# Reshaping a minibinder against a cyclic nucleotide-binding protein

Our starting design was a 69-residue helical minibinder, set against a cyclic nucleotide-binding domain-containing protein from Desulfobacterales.

Target sequence: MKKNNATRENKMRKDIINYLIDFPLFDALKGNQLNIVAEHMNYYEIDKGEILFKEGDKGDYICFVLDGVIDVLKKSVTGDSIVISVLPKGRSFGEMSILDNFPRSATAKARTKSCFLTLNQAGFDTILKDYPQIGITILKGISRILSQNLRQTSSRLADYILPIA

Starting binder: MSGERLYDILSAVRQDEEVREAFAAARGSSYAAALVLIELILEAAEEGAPFDEPENRAEFRRRFEERLQ

Folding the sequences together gives this model.
Amino acid sequence: MKKNNATRENKMRKDIINYLIDFPLFDALKGNQLNIVAEHMNYYEIDKGEILFKEGDKGDYICFVLDGVIDVLKKSVTGDSIVISVLPKGRSFGEMSILDNFPRSATAKARTKSCFLTLNQAGFDTILKDYPQIGITILKGISRILSQNLRQTSSRLADYILPIA
Amino acid sequence: MSGERLYDILSAVRQDEEVREAFAAARGSSYAAALVLIELILEAAEEGAPFDEPENRAEFRRRFEERLQ
């Protein structure tokens, strides 16, 4: 077995739990439940300027920023890449990957040296099957995040346009 | 609610080609489609109907397309 990754993951287990309490997705989970979630996560480090994933890549994991800053880039109609969101420590993204494998809608690129956790579909499915209360809590948390995102990025721009009598 | 049931529903939804097509064809925000999908998965789990029955999957598809309108 690969000793370095397994050793780093075990050493980080306690630290991972401490980070998870700050993510809104896990707000309703207790300490032992956070322990179970952490067991299904993977830890990654990425250098400044490196790409986590590109627009169009298969999306099958959620990312949780532990440190650093991630830029979310989208190609404009003219083909230029523009930063549409900035994700600091404590933010998560890609929550829809729990539901489907649709392509990533944007590119994620490290603005600074960063580290993050992932939860892939297989890990979530195991949690859901063995610990349904945890899985339901995560699903409800995703709904909350999606509702907030929908309000901010609504295709109904009339909600943000000043009223015209 | 059993975890096996929730997993069965989620797994069936991911594998249902007509649900996948309706989800991909959603013209609104992918956020809106995902929100509706989660709501329906949780509702189906509470209702107790066996999800390997084609009739119940067809009802799920109908609700999904209706709510995306």

The binder's first helix lay along the target's Phe124 to Ile136, with binder Arg14 reaching the target's Asp125. Its second helix met the target's Asp100 and Phe102, and its third covered a largely hydrophobic surface including Met96, Leu99, Ile142 and Leu146. Every structure and binding outcome here was computed, not measured.

## 1. Leu42Val

We begin on the binder's third helix, where Leu42 rested against the target's Ile136. With valine there, the design came out behind in the prediction. Val42 had no consistent partner, presumably because it was too short, so the starting design stayed.

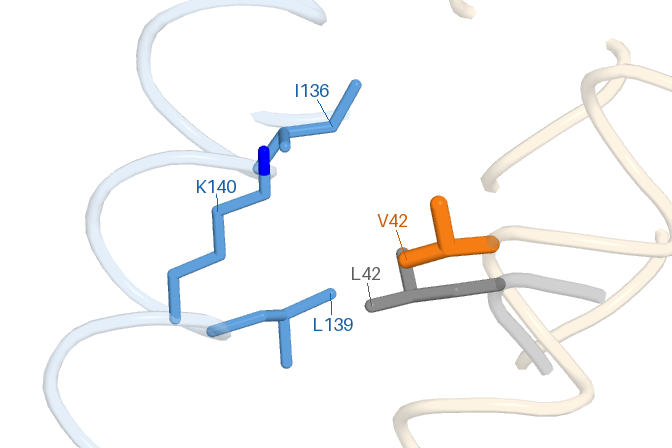
Leu42Val near target Ile136, Leu139 and Lys140, with the old side chain gray, the new one orange and target residues blue. The close-ups each come from a single predicted structure, whose polar contacts are dashed; the text goes by what most predictions agree on, which may be fewer bonds.

## 2. Arg14Lys and Ser30Asp

Binder Arg14 formed a salt bridge with the target's Asp125, hydrogen-bonded to the Ile98 backbone and leaned on Gln121; binder Ser30 touched Met96. The prediction put this pair far behind, with no reliable placement of the binder. Lysine keeps the charge but may not bridge those partners as arginine's broad guanidinium does, though Asp30 could also be responsible.

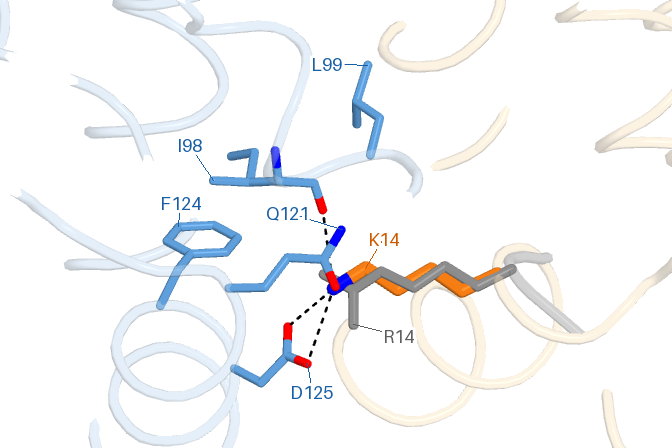
Arg14Lys beside target Ile98, Gln121 and Asp125.

## 3. Tyr31Gln and Leu37Met

On the third helix, Tyr31 lay against the target's Met96, Leu146, Asn149 and Leu150, while Leu37 only grazed Leu99. This design came out ahead in the prediction and became the best design so far. Gln31 kept both leucines and hydrogen-bonded to Asn149, and Met37 settled against Leu99. Either the polar match or methionine's longer reach could have helped.

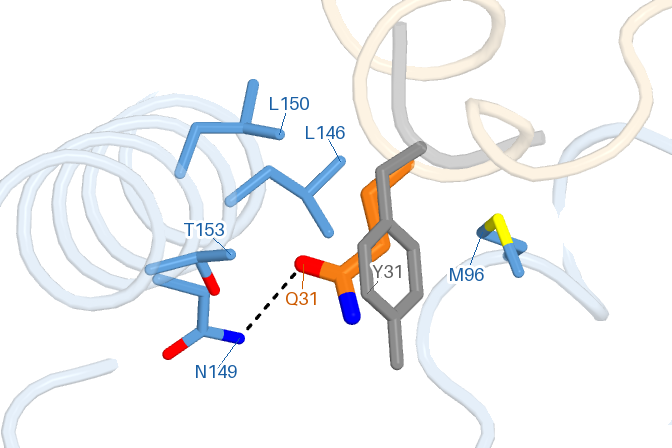
Tyr31Gln among target Met96, Leu146, Asn149 and Leu150.

## 4. Leu42Val

Valine was tried again, with binder Leu42 now resting against the target's Lys140. It fell far behind the best design so far in the prediction. Val42 again lacked a lasting contact, and binder Met37 lost the target's Leu99. Valine's short reach and weaker helix preference may both have mattered.

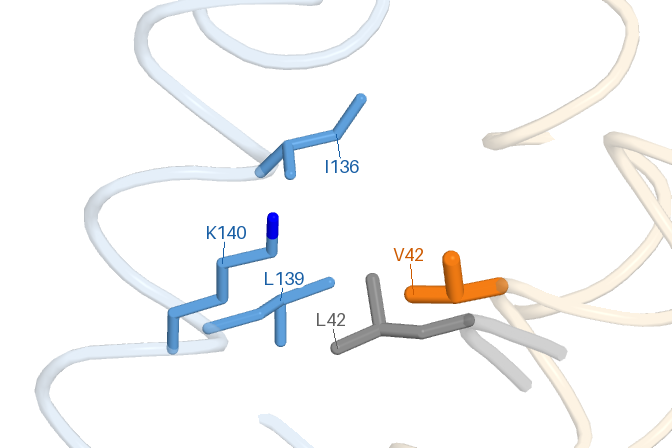
Leu42Val near target Ile136, Leu139 and Lys140.

## 5. Ile38His

Binder Ile38 nestled among the target's Leu99, Leu139, Ile142 and Ser143. Histidine finished far behind in the prediction, and the complex could not be modelled with confidence. A flat, polar ring probably suited this greasy pocket poorly.

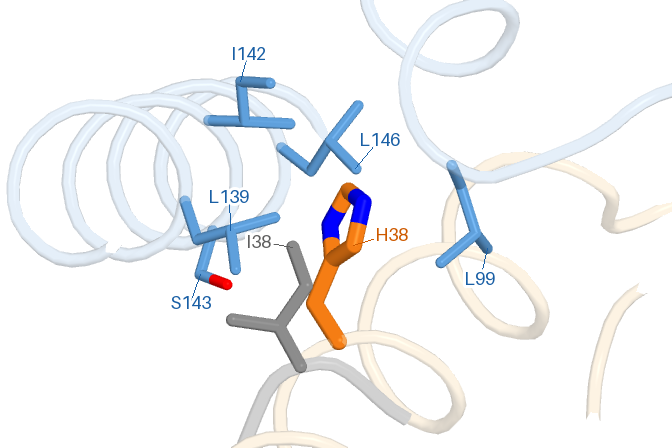
Ile38His facing target Leu99, Leu139, Ile142 and Ser143.

## 6. Arg14Tyr and Phe23Met

Binder Arg14 still linked the target's Ile98 and Asp125, and Phe23, on the second helix, lay against the target's Phe102. The predicted result was far behind, with the binder's position uncertain. Tyrosine cannot make the salt bridge and methionine lacks an aromatic ring; either loss might explain it.

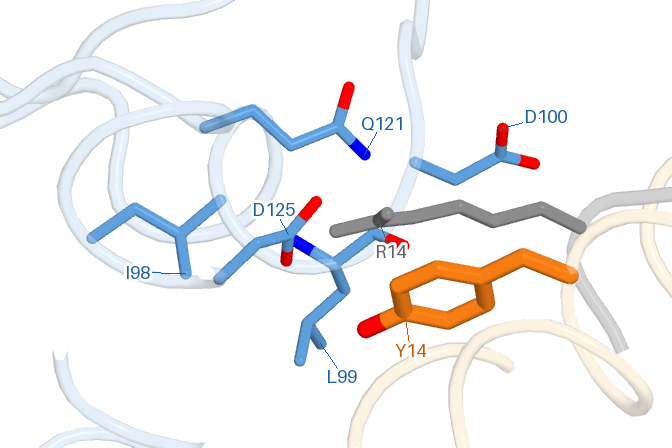
Arg14Tyr near target Ile98, Gln121 and Asp125.

## 7. Arg14Asn and Met37Ile

These substitutions replaced the binder's partners for the target's Asp125 and Leu99, respectively. In the prediction, the design trailed far behind and had no dependable docking. Asparagine is neutral and probably too short to span arginine's site, although the branched Ile37 may have contributed.

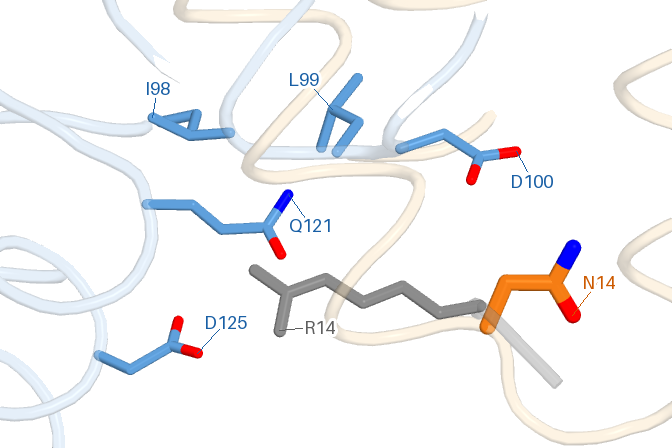
Arg14Asn, laid onto the earlier design's pose, near target Ile98, Gln121 and Asp125.

## 8. Arg14Trp and Phe23Ile

Next, tryptophan replaced the arginine paired with the target's Asp125, and isoleucine replaced the ring against its Phe102. This too came out far behind in the prediction, without a trustworthy arrangement. Bulk seemingly could not stand in for charge, but the two effects were inseparable.

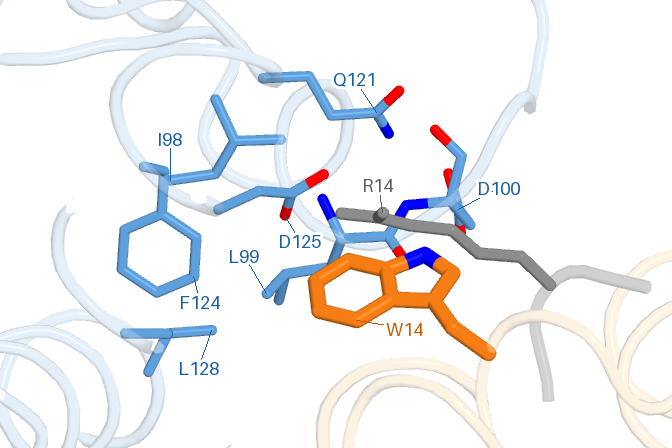
Arg14Trp near target Ile98, Gln121, Phe124 and Asp125.

## 9. Tyr7Gln and Ser30Trp

Tyr7, on the binder's first helix, lay across the target's Asp125 and Lys129, and Ser30 touched Met96. The pair landed far behind in the prediction. Yet Gln7 kept the same neighbours, and Trp30 reached both Met96 and Phe102. The contacts did not explain the result.

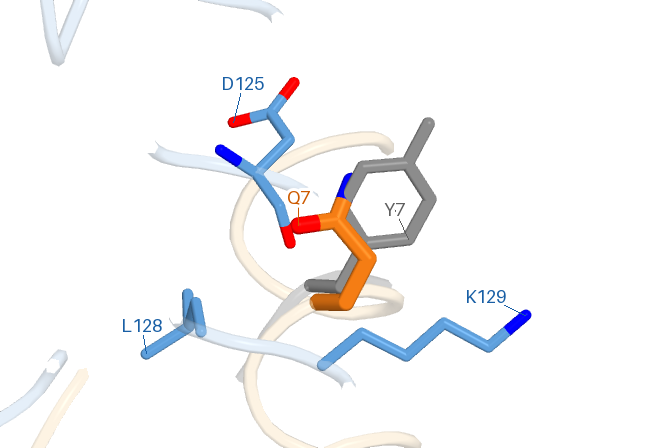
Tyr7Gln beside target Asp125, Leu128 and Lys129.

## 10. Leu6Val and Arg27Ser

Leu6, on the first helix, touched the target's Leu128 and Ile136, while Arg27, in a binder loop, had no regular partner. The prediction placed this design ahead, and both substitutions were carried forward. Val6 kept leucine's contacts, Ser27 remained unengaged, and binder Tyr7 gained the target's Leu128. Perhaps the helix seated better, but neither substitution could be credited alone.

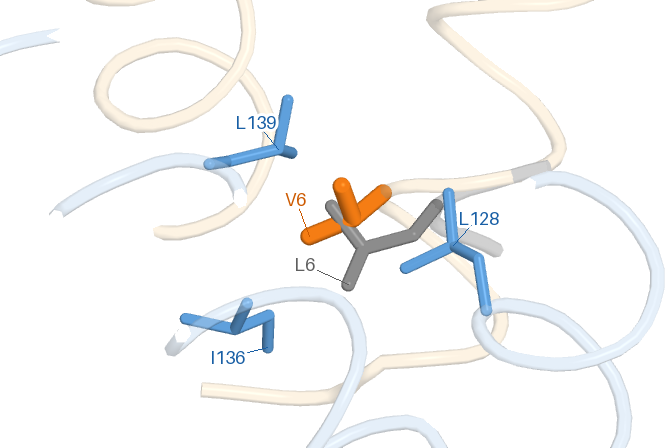
Leu6Val beside target Leu128, Ile136 and Leu139.

## 11. Ala34Leu

Ala34, on the third helix, touched only the target's Met96. Leucine came out ahead in the prediction, giving a new best design so far. It reached the target's Glu95, Met96, Leu99, Leu146 and Ile164, apparently filling space that alanine had left empty. Nearby, binder Ser29 met the target's Ser155, and binder Ser30 exchanged its Met96 contact for hydrogen bonds to Asp159.

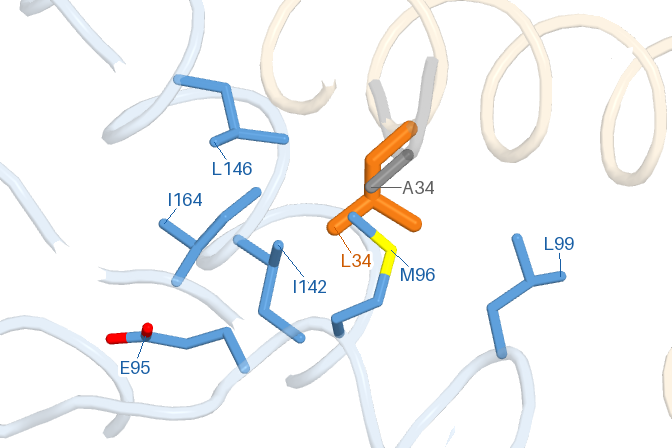
Ala34Leu among target Glu95, Met96, Leu99, Leu146 and Ile164.

## 12. Arg14Met and Phe23Val

By now, binder Arg14 also hydrogen-bonded to the target's Leu99 backbone, and Phe23 touched Met96, Leu99 and Phe102. Replacing both left the design far behind in the prediction, with no convincing binding mode. Methionine offers length without arginine's polar tip, and valine likely covered too little of the hydrophobic patch.

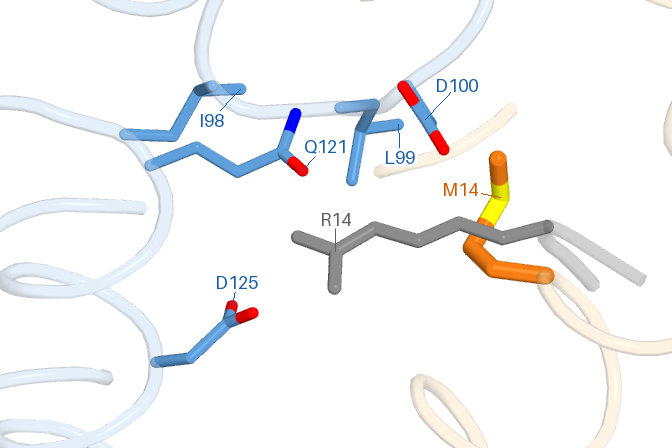
Arg14Met near target Ile98, Leu99, Gln121 and Asp125.

## 13. Tyr7Asp

Binder Tyr7 now spanned the target's Asp125, Leu128 and Lys129. Aspartate slipped behind in the prediction. It kept Leu128 and Lys129 but lost Asp125, and the distant hydrogen bonds from binder Ser30 to the target's Asp159 disappeared. Tyrosine's broad ring probably covered this surface better than a small side chain did.

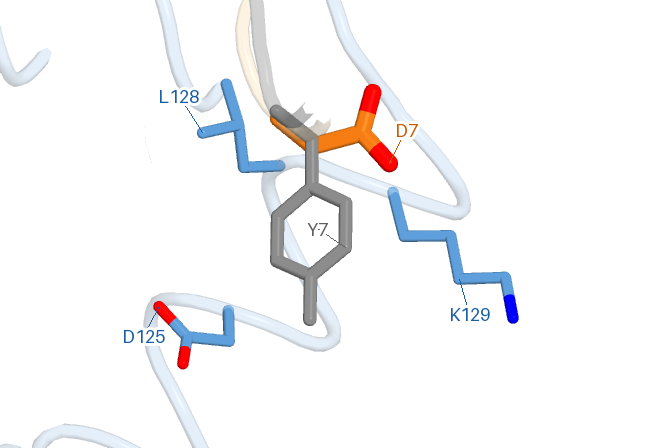
Tyr7Asp beside target Asp125, Leu128 and Lys129.

## 14. Leu10Met and Leu42Asp

Both binder leucines now made only glancing contacts, Leu10 around the target's Phe124 and Leu128, and Leu42 around Ile136, Leu139 and Lys140. The design was far behind in the prediction and could not be placed reliably. A charge beside hydrophobic residues is a plausible cause, although Met10 was never tested alone.

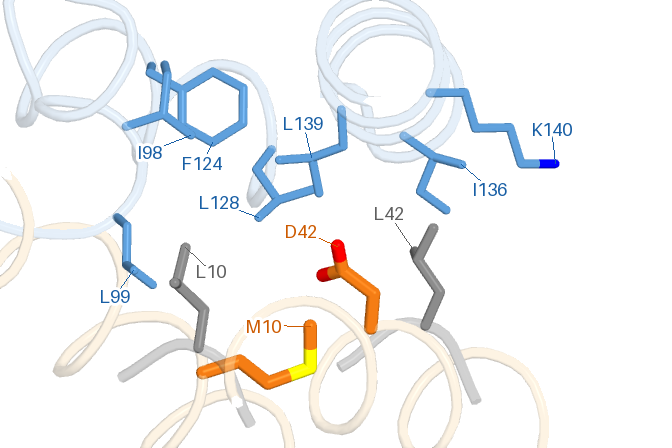
Leu10Met and Leu42Asp, laid onto the earlier design's pose, near target Phe124, Leu128, Ile136 and Lys140.

## 15. Tyr7Lys and Arg20Asp

Binder Tyr7 covered the target's Asp125, Leu128 and Lys129, while Arg20, on the second helix, formed a salt bridge with Asp100. Together, these substitutions dropped far behind in the prediction. Neither new residue held on to the target. Besides the loss of the ring, an aspartate facing Asp100 may have turned attraction into repulsion.

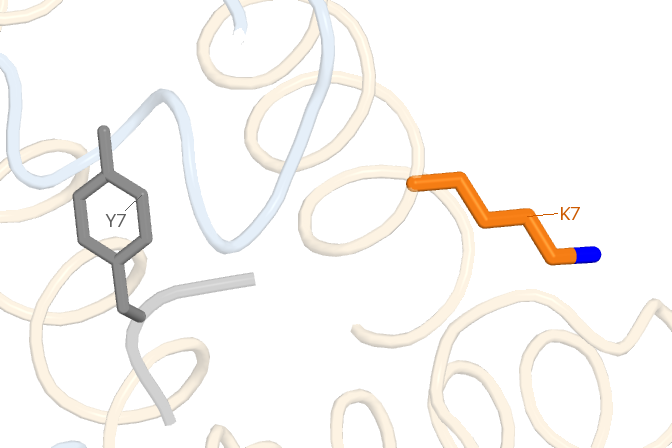
Tyr7Lys, with the old binder laid onto the new pose and no target residue close enough to draw.

## 16. Arg14Ala and Phe23Gln

Binder Arg14 joined the target's Asp125 to its Ile98 and Leu99 backbone, and Phe23 covered Met96, Leu99 and Phe102. Here the prediction had the variant far behind. Ala14 merely brushed Leu99, Gln23 hydrogen-bonded to Asp100, and binder Arg20 lost its salt bridge there. The new bond apparently could not repay the lost charge pairing and packing.

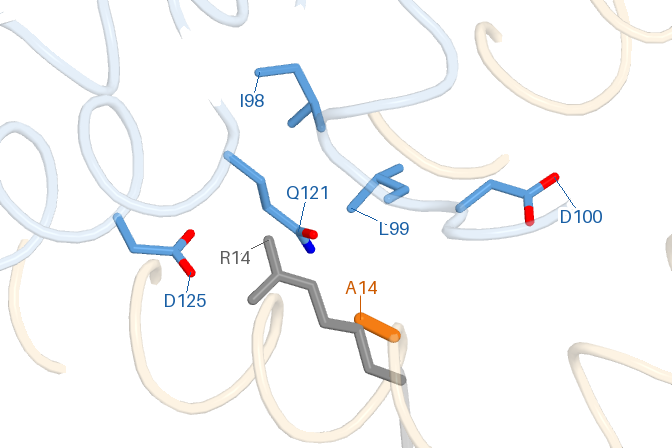
Arg14Ala near target Ile98, Leu99, Gln121 and Asp125.

## 17. Leu10Ile and Ser30Asn

Binder Leu10 lightly touched the surface around the target's Phe124, and Ser30 hydrogen-bonded to Asp159. This design came out behind in the prediction. Ile10 remained a marginal contact, Asn30 met Met96 instead of Asp159, and binder Gln31 and Leu34 lost the target's Leu162 and Ile164, respectively. A looser hold on the target's C-terminal end may account for it.

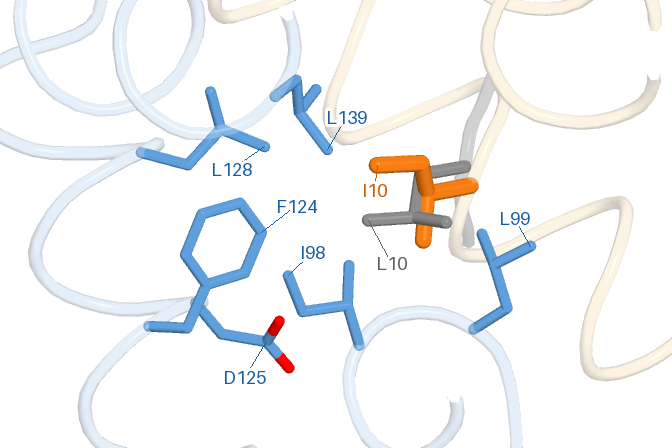
Leu10Ile near target Ile98, Leu99, Phe124 and Leu128.

## What this target wants from a binder

Design 11 was the best overall, carrying Leu6Val, Arg27Ser, Tyr31Gln, Ala34Leu and Leu37Met. It came out far ahead of the start in the prediction, with a confidently modelled interface.

Final binder: MSGERVYDILSAVRQDEEVREAFAAASGSSQAALLVMIELILEAAEEGAPFDEPENRAEFRRRFEERLQ

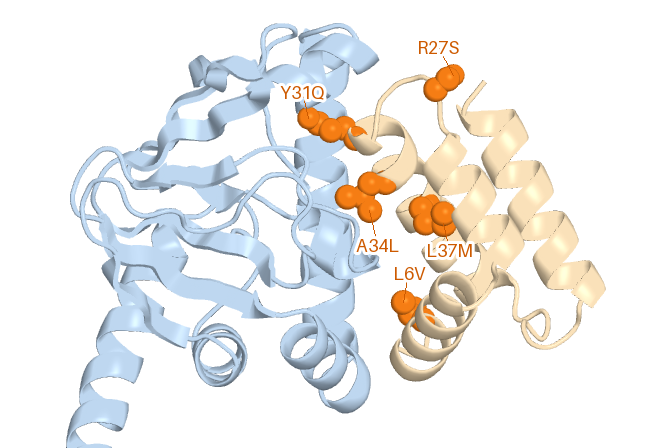
The final complex, with the target pale blue, the binder pale orange and side chains that differ from the start as orange spheres.

The predictions favored a hydrophobic face on the binder's third helix: Leu34 filling the space by the target's Met96, Leu99 and Leu146, Met37 against Leu99, and Ile38 against Leu139 and Ile142. At its edge, they favored the polar binder residues Ser30 and Gln31, which hydrogen-bonded to the target's Asp159 and Asn149.

On the other helices, they favored binder Arg14 between the target's Asp125 and its Ile98 and Leu99 backbone, Arg20 opposite Asp100, and aromatic rings at binder positions 7 and 23. Every design lacking Arg14 fell far behind, although each carried a second substitution; positions 20 and 23 were likewise never changed alone.

The clearest things to avoid, on these predictions, were histidine at binder position 38, valine at 42 and aspartate at 7. Extra bulk was favored at position 34, where there appeared to be room, but added contacts alone did not guarantee better predicted binding.